User: The target is a metallo-beta-lactamase domain-containing protein from Lactobacillaceae: MELTVLGFYGGYPYNNIGTSGYLLKTKDFNLLIDCGSGVLMSLENVLDPLKLNAVILSHYHADHIADVGVLQYYWQLHEKRYQTDILPIYGHTLDKVQFDALTWPNATQKVAFDPNKVNNIGPFDISFLKTVHPVPAFAIRIKNRDNGKVLVYTADSRYFEELIDFSQNADLMIADTNFFANKTDQIWHMTTAQVGELAKKAKVKKLLISHLPQVNDFQRLLSETKKAVDGKVDVVLPKVGMKINL

The starting minibinder is: NEELKRRFDALNKELVALYDEYEDMSKKWDGYSEEEQALAKREQLRIGAEARRVEAEIKIVERRMDAAKAAAQ

Predicted complex (target, then binder):
């Protein structure tokens, strides 16, 4: 399976790069994970959007859903709409107003995921962990049944111990890395040091830092995280259109 | 700056309480009558607007705390 980065800034777009969105592509199933600002534009460069099979949303903060509305319009209004089915958009039900908005006439259908169970979505077994964030948000563990590979997406969270077991032995972890290691008093996101420690303790193979702050010093983000993994985890910076094969 | 830190902690406590109330109504939704659902939806919209205001204020205070720490070095 192939992960493509579509956007990676936290909060708002910066330097013509969007907010959270990732394409997980298999032979027969294309999953969009979050749909932030600029994600539809980035998606068009790498996949016909009408080839999506599902969308999964970690939570409903604007930087994770900003392009859902235009994706719904794209689906409803496209001249080739007749070639595809209704697009399922998976979300949690702890925000009824936002969950109901995921249904759009002749375009998309809301689908609740069950955070207490393994959910079967296409070729994937998907598990969830409620994170520590001011709104209900869920980390997502995706196992491909066909090859046994595991992707973990932390979504937005401060550091907490349950993330370690949830992320255990992931082939790829995408982690909320919104702060440098010297940040104190934060309670809703993780630092480079915390993310590196998480990835090391969980024994992940590759760590993609994401949900980045609007800074130009990507090398400091990378070096701090590499120091924290202590040579035990392959740490990579995001780039829009970047592909990671699992 | 202790005053900024106290305000930051108080605002975050308020934000958590607002979203806990919002989440509780979502959990109970299917047990509500149609009239109760309409009231809950209006209340969720009110709470959501207040939570967004509180989130914005937290960001301002956090930026001030960061600036104060930088100036102290």
């Amino acid at each position: 399976m192939e992960l493509t980065v579509l956007g990676f800034y936290g909060g708002y777009p910066y330097n013509n790069i969007g907010t959270s969105g990732y394409l997980l592509k298999t032979k027969d199933f294309n999953l969009l994970i979050d749909c932030g600002s600029g994600v539809l534009m980035s998606l068009e460069n790498v996949l016909d959007p009408l080839k999506l099979n599902a969308v999964i949303l970690s939570h409903y903060h604007a930087d994770h859903i900003a392009d859902v509305g235009v994706l719904q319009y794209y689906w409803q209004l496209h001249e080739k709409r007749y070639q595809t089915d209704i697009l399922p958009i998976y979300g949690h039900t702890l925000d009824k107003v936002q969950f109901d908005a995921l249904t759009w006439p002749n375009a998309t259908q809301k689908v609740a995921f069950d955070p207490n169970k393994v959910n079967n979505i296409g070729p994937f077994d998907i598990s969830f962990l409620k994170t520590v964030h001011p709104v209900p948000a869920f980390a997502i563990r995706i196992k491909n049944r066909d090859n046994g590979k595991v992707l973990v997406y932390t979504a937005d969270s401060r550091y907490f111990e349950e993330l370690i077991d949830f992320s255990q032995n992931a082939d790829l972890m995408i982690a909320d890395t919104n702060f440098f290691a010297n940040k104190t008093d934060q309670i809703w996101h993780m630092t480079t040091a915390q993310v590196g420690e998480l990835a090391k303790k969980a024994k992940v193979k590759k760590l993609l830092i994401s949900h980045l702050p609007q800074v130009n010093d990507f090398q400091r983000l990378l070096s701090e995280t590499k120091k924290a993994v202590d040579g035990k985890v392959d740490v990579v910076l995001p780039k829009v259109g970047m592909k990671i094969n699992l | 700056n202790e005053e900024l830190k106290r305000r930051f902690d108080a605002l975050n406590k308020e934000l958590v309480a607002l979203y806990d109330e919002y989440e509780d109504m979502s959990k109970k939704w299917d047990g509500y009558s149609e009239e109760e659902q309409a009231l809950a939806k209006r209340e969720q919209l009110r709470i959501g607007a207040e939570a967004r205001r509180v989130e914005a204020e937290i960001k301002i205070v956090e930026r001030r705390m960061d600036a104060a720490k930088a100036a102290a070095q």

Where do they meet?

Reply: All structures and binding effects here are computed predictions, not laboratory measurements. Two binder helices lie across a site made mostly of loops. On helix 1, Asn12 and Val16 meet target Trp188, Leu15 and Tyr19 cover target Pro134, and Glu23 pairs with target Lys130. Tyr22, Ser26, Lys27 and Trp29 line target Leu94 to Lys96. Helix 2 reaches target Val97, His61, and Lys183 to Asp185.

User: Does Q44M leave binding unchanged?

Reply: No, predicted binding goes up. Gln44 on helix 2 only grazes target Lys96 and Val97, whereas methionine rests against Val97, probably a better match for that nonpolar side chain. This candidate becomes the incumbent, the base for further replacements.

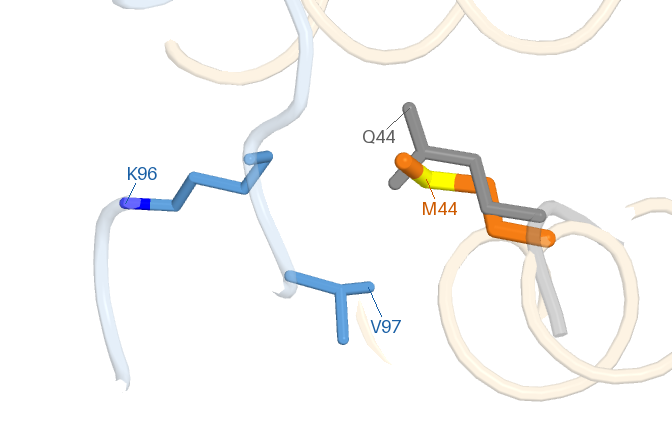
Q44M beside target Lys96 and Val97, with the old side chain gray, the new one orange and target residues blue. Dashes in these pictures mark polar contacts in a single prediction; a bond that most other predictions lack is treated as absent in the text.

User: Characterise the binding outcome of F8R, L15W and W29Q.

Reply: Severely impaired binding is predicted. In the incumbent, Phe8 skims target Asp185, Leu15 meets target Pro134 and Trp29 leans on target Lys96. The candidate has no reliable placement, so crowding by the larger Trp15 is only a guess.

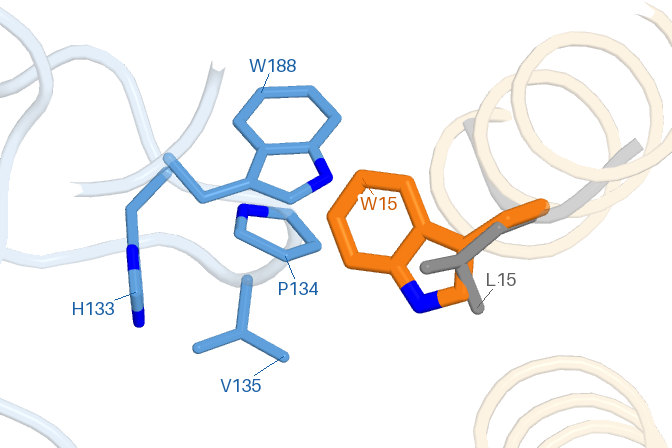
L15W overlaid on the earlier pose, near target Pro134, Val135 and Trp188.

User: For binding, is E62W an upgrade or a downgrade?

Reply: A predicted downgrade. Glu62 on helix 2 trades its salt bridge with target Lys183 for tryptophan packing against target Phe179, Lys183 and Gln186. Elsewhere, Met44 loses target Val97 and Glu55 its hydrogen bond to target His61. The added surface apparently cannot repay those losses.

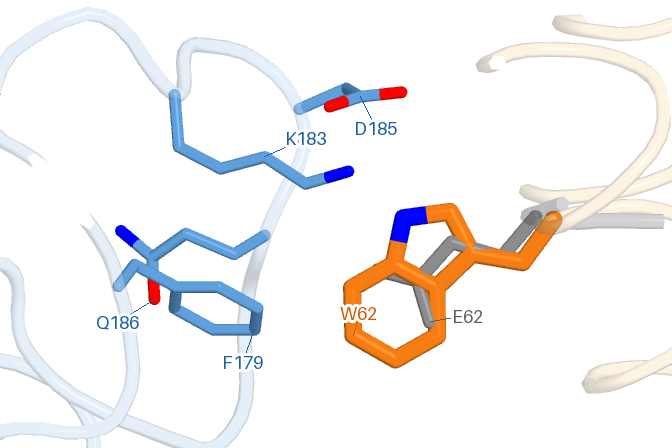
E62W with target Phe179, Lys183 and Gln186.

User: Do F8Y, V16W and S26R leave binding unchanged?

Reply: No, modelled binding falls sharply, with no dependable pose. Val16 normally touches target Trp188, and Ser26 hydrogen-bonds to the backbone of target Leu94 and Lys96. Large side chains may not fit there, though their effects cannot be separated from F8Y.

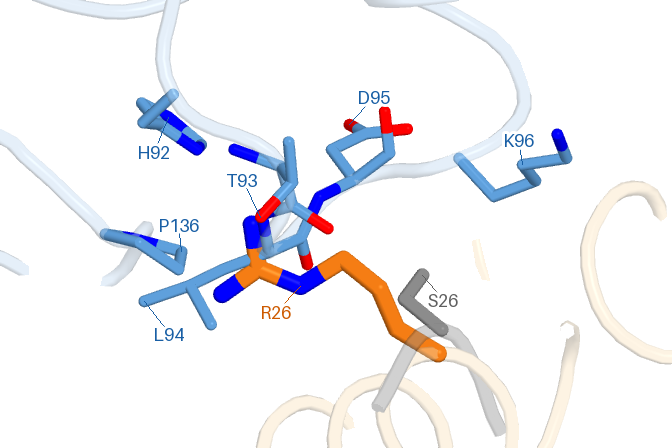
S26R overlaid on the earlier pose, near target Leu94, Asp95 and Lys96.

User: Characterise the outcome of F8R, Y19F and S26I.

Reply: Greatly impaired binding is expected. Tyr19, over target Pro134 and Val135, loses its hydroxyl, position 8 gains a charge, and isoleucine lacks Ser26's hydrogen-bonding group. Any of these could matter, as the new contacts are too uncertain to read.

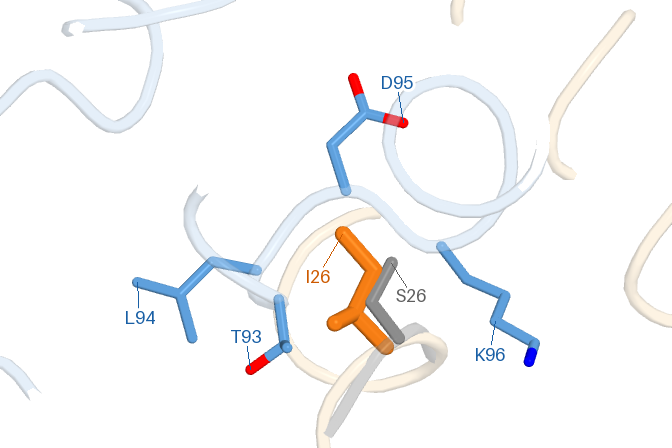
S26I on the earlier pose, beside target Leu94, Asp95 and Lys96.

User: Is Y22E with E23Q and E62F an upgrade or a downgrade?

Reply: A large predicted downgrade, without a trustworthy complex. The replacements remove the charges that pair with target Lys130 and Lys183, and put an acid where Tyr22 hydrogen-bonds to target Asp95. Lost attraction and new repulsion plausibly combine.

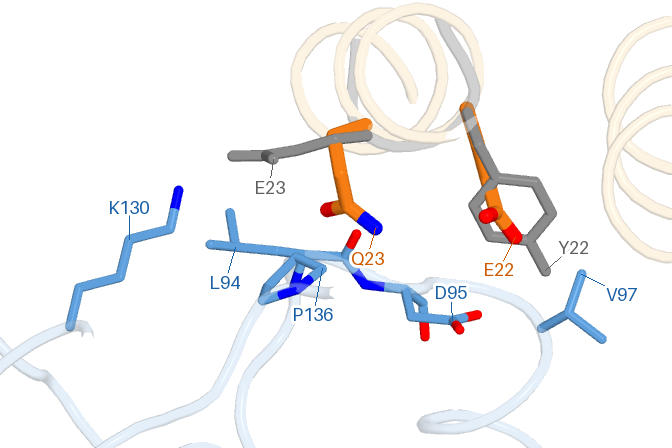
E23Q and Y22E on the earlier pose, near target Leu94, Asp95 and Lys130.

User: Do N12M and E62W leave binding unchanged?

Reply: No, computed binding drops steeply, and the binder's position becomes uncertain. Asn12 nestles against target Ile187 and Trp188 and hydrogen-bonds to the latter. E62W alone does less harm, suggesting that methionine is a poor substitute for this small polar residue.

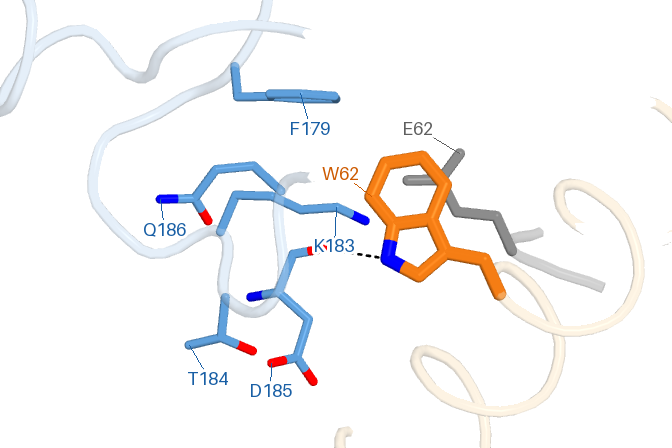
E62W among target Phe179, Lys183, Asp185 and Gln186.

User: Characterise the outcome of L45M and D66N.

Reply: Impaired binding, as modelled. On helix 2, Leu45 brushes target Val97 and Asp66 forms a salt bridge with target Lys183. Neither replacement holds a lasting contact. The lost charge seems the likelier cause, but it is not isolated.

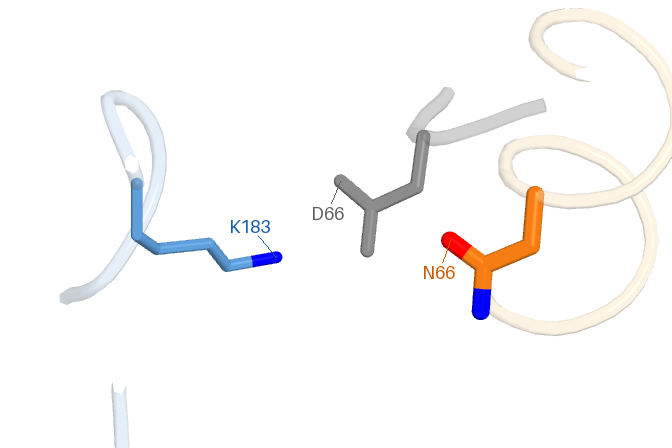
D66N beside target Lys183.

User: Is Y22I with G48R an upgrade or a downgrade?

Reply: A predicted upgrade. Ile22 still touches target Asp95 but gives up tyrosine's hydrogen bond. Arg48, where glycine has no stable contact, forms a salt bridge to that aspartate and lies against target Gln98. Helix 2 thus seems to take over the polar role, although Asn12, Glu23 and Ser26 shed some contacts. Both replacements join Met44 in the incumbent.

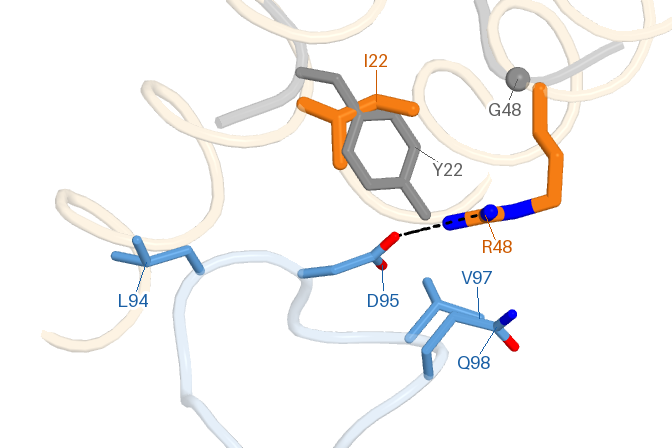
Y22I and G48R around target Asp95, Val97 and Gln98.

User: Do R48H, R53Q and A56G leave binding unchanged?

Reply: No, predicted binding rises, and all three carry forward. His48 hydrogen-bonds to target Asp95 in place of the salt bridge and no longer rests on target Gln98, while Asn12 regains target Ile187. Positions 53 and 56 make no persistent contact before or after. The contacts do not clearly explain the gain.

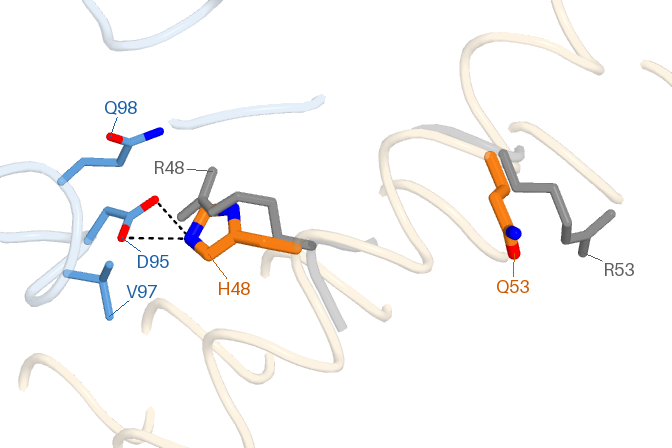
R48H and R53Q with target Asp95, Val97 and Gln98.

User: Characterise the outcome of K69Q.

Reply: Essentially unchanged predicted binding, so the incumbent stays. Near the end of helix 2, glutamine keeps Lys69's hydrogen bond to target Thr184 but loses the salt bridge to target Asp185, which therefore looks dispensable.

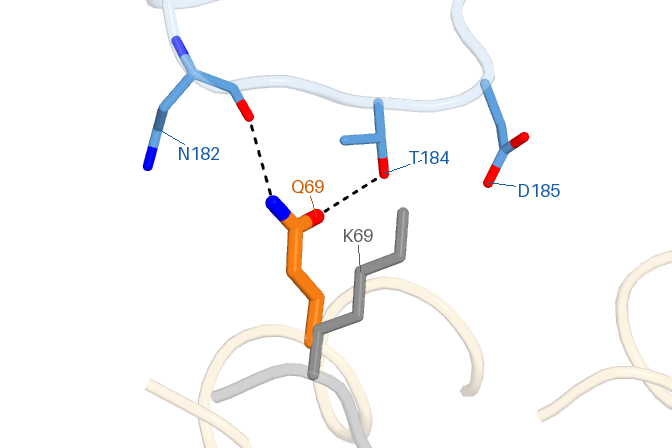
K69Q near target Thr184 and Asp185.

User: Is E23D with E62G an upgrade or a downgrade?

Reply: A large downgrade in the prediction. Asp23 still touches target Leu94 but loses the salt bridge to target Lys130, presumably because it is shorter. Gly62 loses the bridge to target Lys183 and merely skims target Gln186. Each replacement's share is unknown.

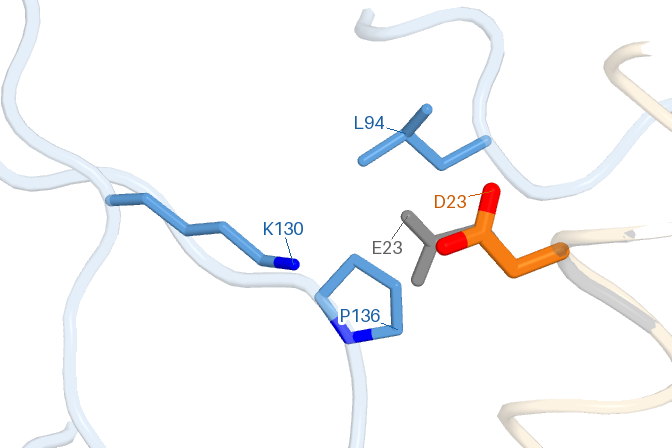
E23D with target Leu94, Lys130 and Pro136.

User: Do F8Y and L15I leave binding unchanged?

Reply: Yes, modelled binding is about the same. Tyr8 exchanges phenylalanine's packing on target Ile187 for a hydrogen bond to the backbone of target Asp185, and Ile15 covers target Pro134 as leucine does. This conservative pair seems tolerated but is not kept.

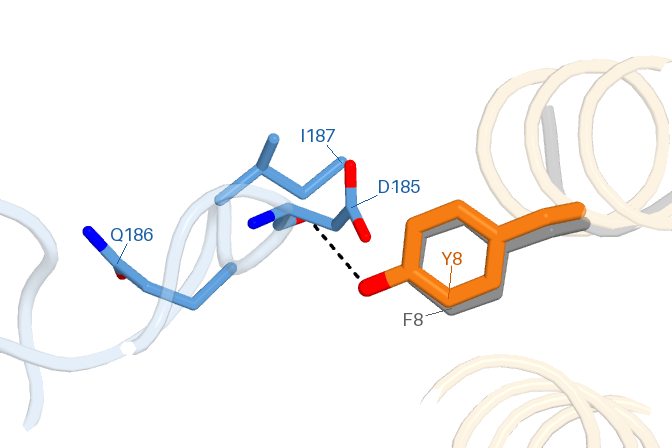
F8Y beside target Asp185, Gln186 and Ile187.

User: Characterise the outcome of F8M, S26T and D66E.

Reply: Impaired binding is predicted. Met8 loses Phe8's contact with target Ile187. Thr26 retains the backbone hydrogen bond to target Lys96, and Glu66 the bridge to target Lys183, but Lys27 leaves target Leu94. Reduced packing may be responsible.

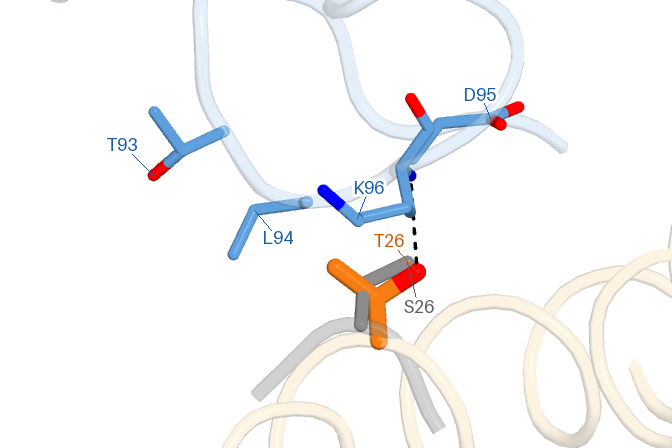
S26T against target Leu94, Asp95 and Lys96.

User: Is M44Q with H48G an upgrade or a downgrade?

Reply: A computed downgrade. Met44 lies against target Lys96 and Val97; Gln44 hydrogen-bonds to their backbone and still touches Val97. Gly48 abandons target Asp95. Gains elsewhere, including a salt bridge from Lys41 to target Asp100, apparently fail to compensate, perhaps because neither Ile22 nor Gly48 offers that Asp95 a polar side chain.

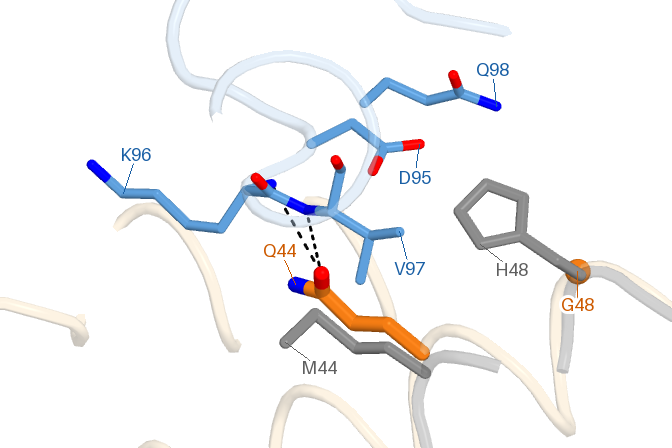
M44Q and H48G with target Asp95, Lys96 and Val97.

User: Do S26L, K27Y and L45V leave binding unchanged?

Reply: No, expected binding is far weaker, and no convincing pose emerges. Ser26 hugs target Leu94 to Lys96, Lys27 rests on target Leu94, and Leu45 hardly reaches target Val97. Extra bulk at 26 and 27 may push helix 1 away.

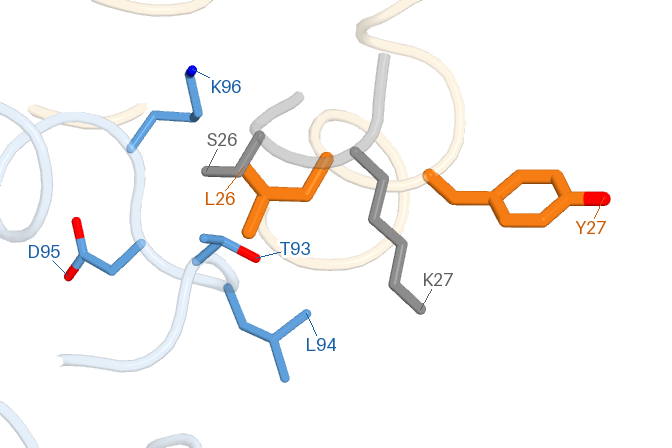
S26L and K27Y on the earlier pose, near target Leu94, Asp95 and Lys96.

User: Characterise the outcome of Y19H.

Reply: Roughly unchanged binding is predicted, and Tyr19 stays. Histidine sits against target Val135 as tyrosine does, so a smaller ring appears sufficient.

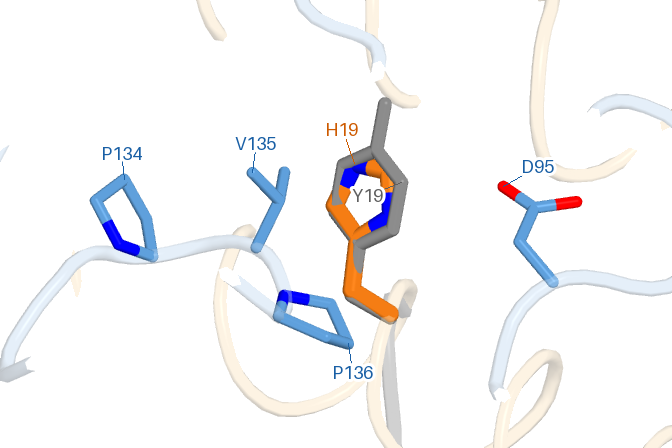
Y19H beside target Pro134, Val135 and Pro136.

User: Which design is best overall?

Reply: The one carrying Y22I, Q44M, G48H, R53Q and A56G, predicted to bind far better than the start, with a confidently modelled interface: NEELKRRFDALNKELVALYDEIEDMSKKWDGYSEEEQALAKREMLRIHAEARQVEGEIKIVERRMDAAKAAAQ

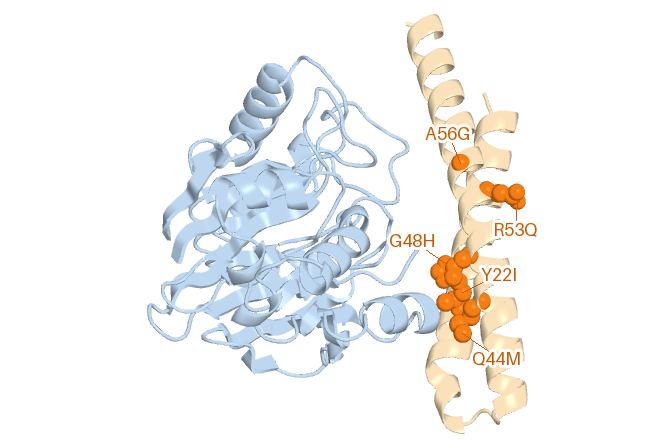
The final complex, target pale blue and binder pale orange, with side chains that differ from the start as orange spheres.

User: What does this target want from a binder?

Reply: The predictions favor nonpolar Met44 against target Val97 and, from combined replacements, a polar partner for target Asp95, here His48 alongside Ile22. They favor keeping Glu23 for target Lys130, acids at 62 and 66 for target Lys183, Asn12 for target Trp188, and small, hydrogen-bonding Ser26 against the target backbone. Phe8, Leu15, Val16 and Trp29 supply surrounding packing, while position 19 accepts another ring and 69 a neutral polar residue.

They disfavor tryptophan at 62 and candidates that strip the acids facing the two target lysines or shorten Glu23. Enlarging Ser26 also looks risky: every such candidate is predicted to bind worse, though each carries other replacements too.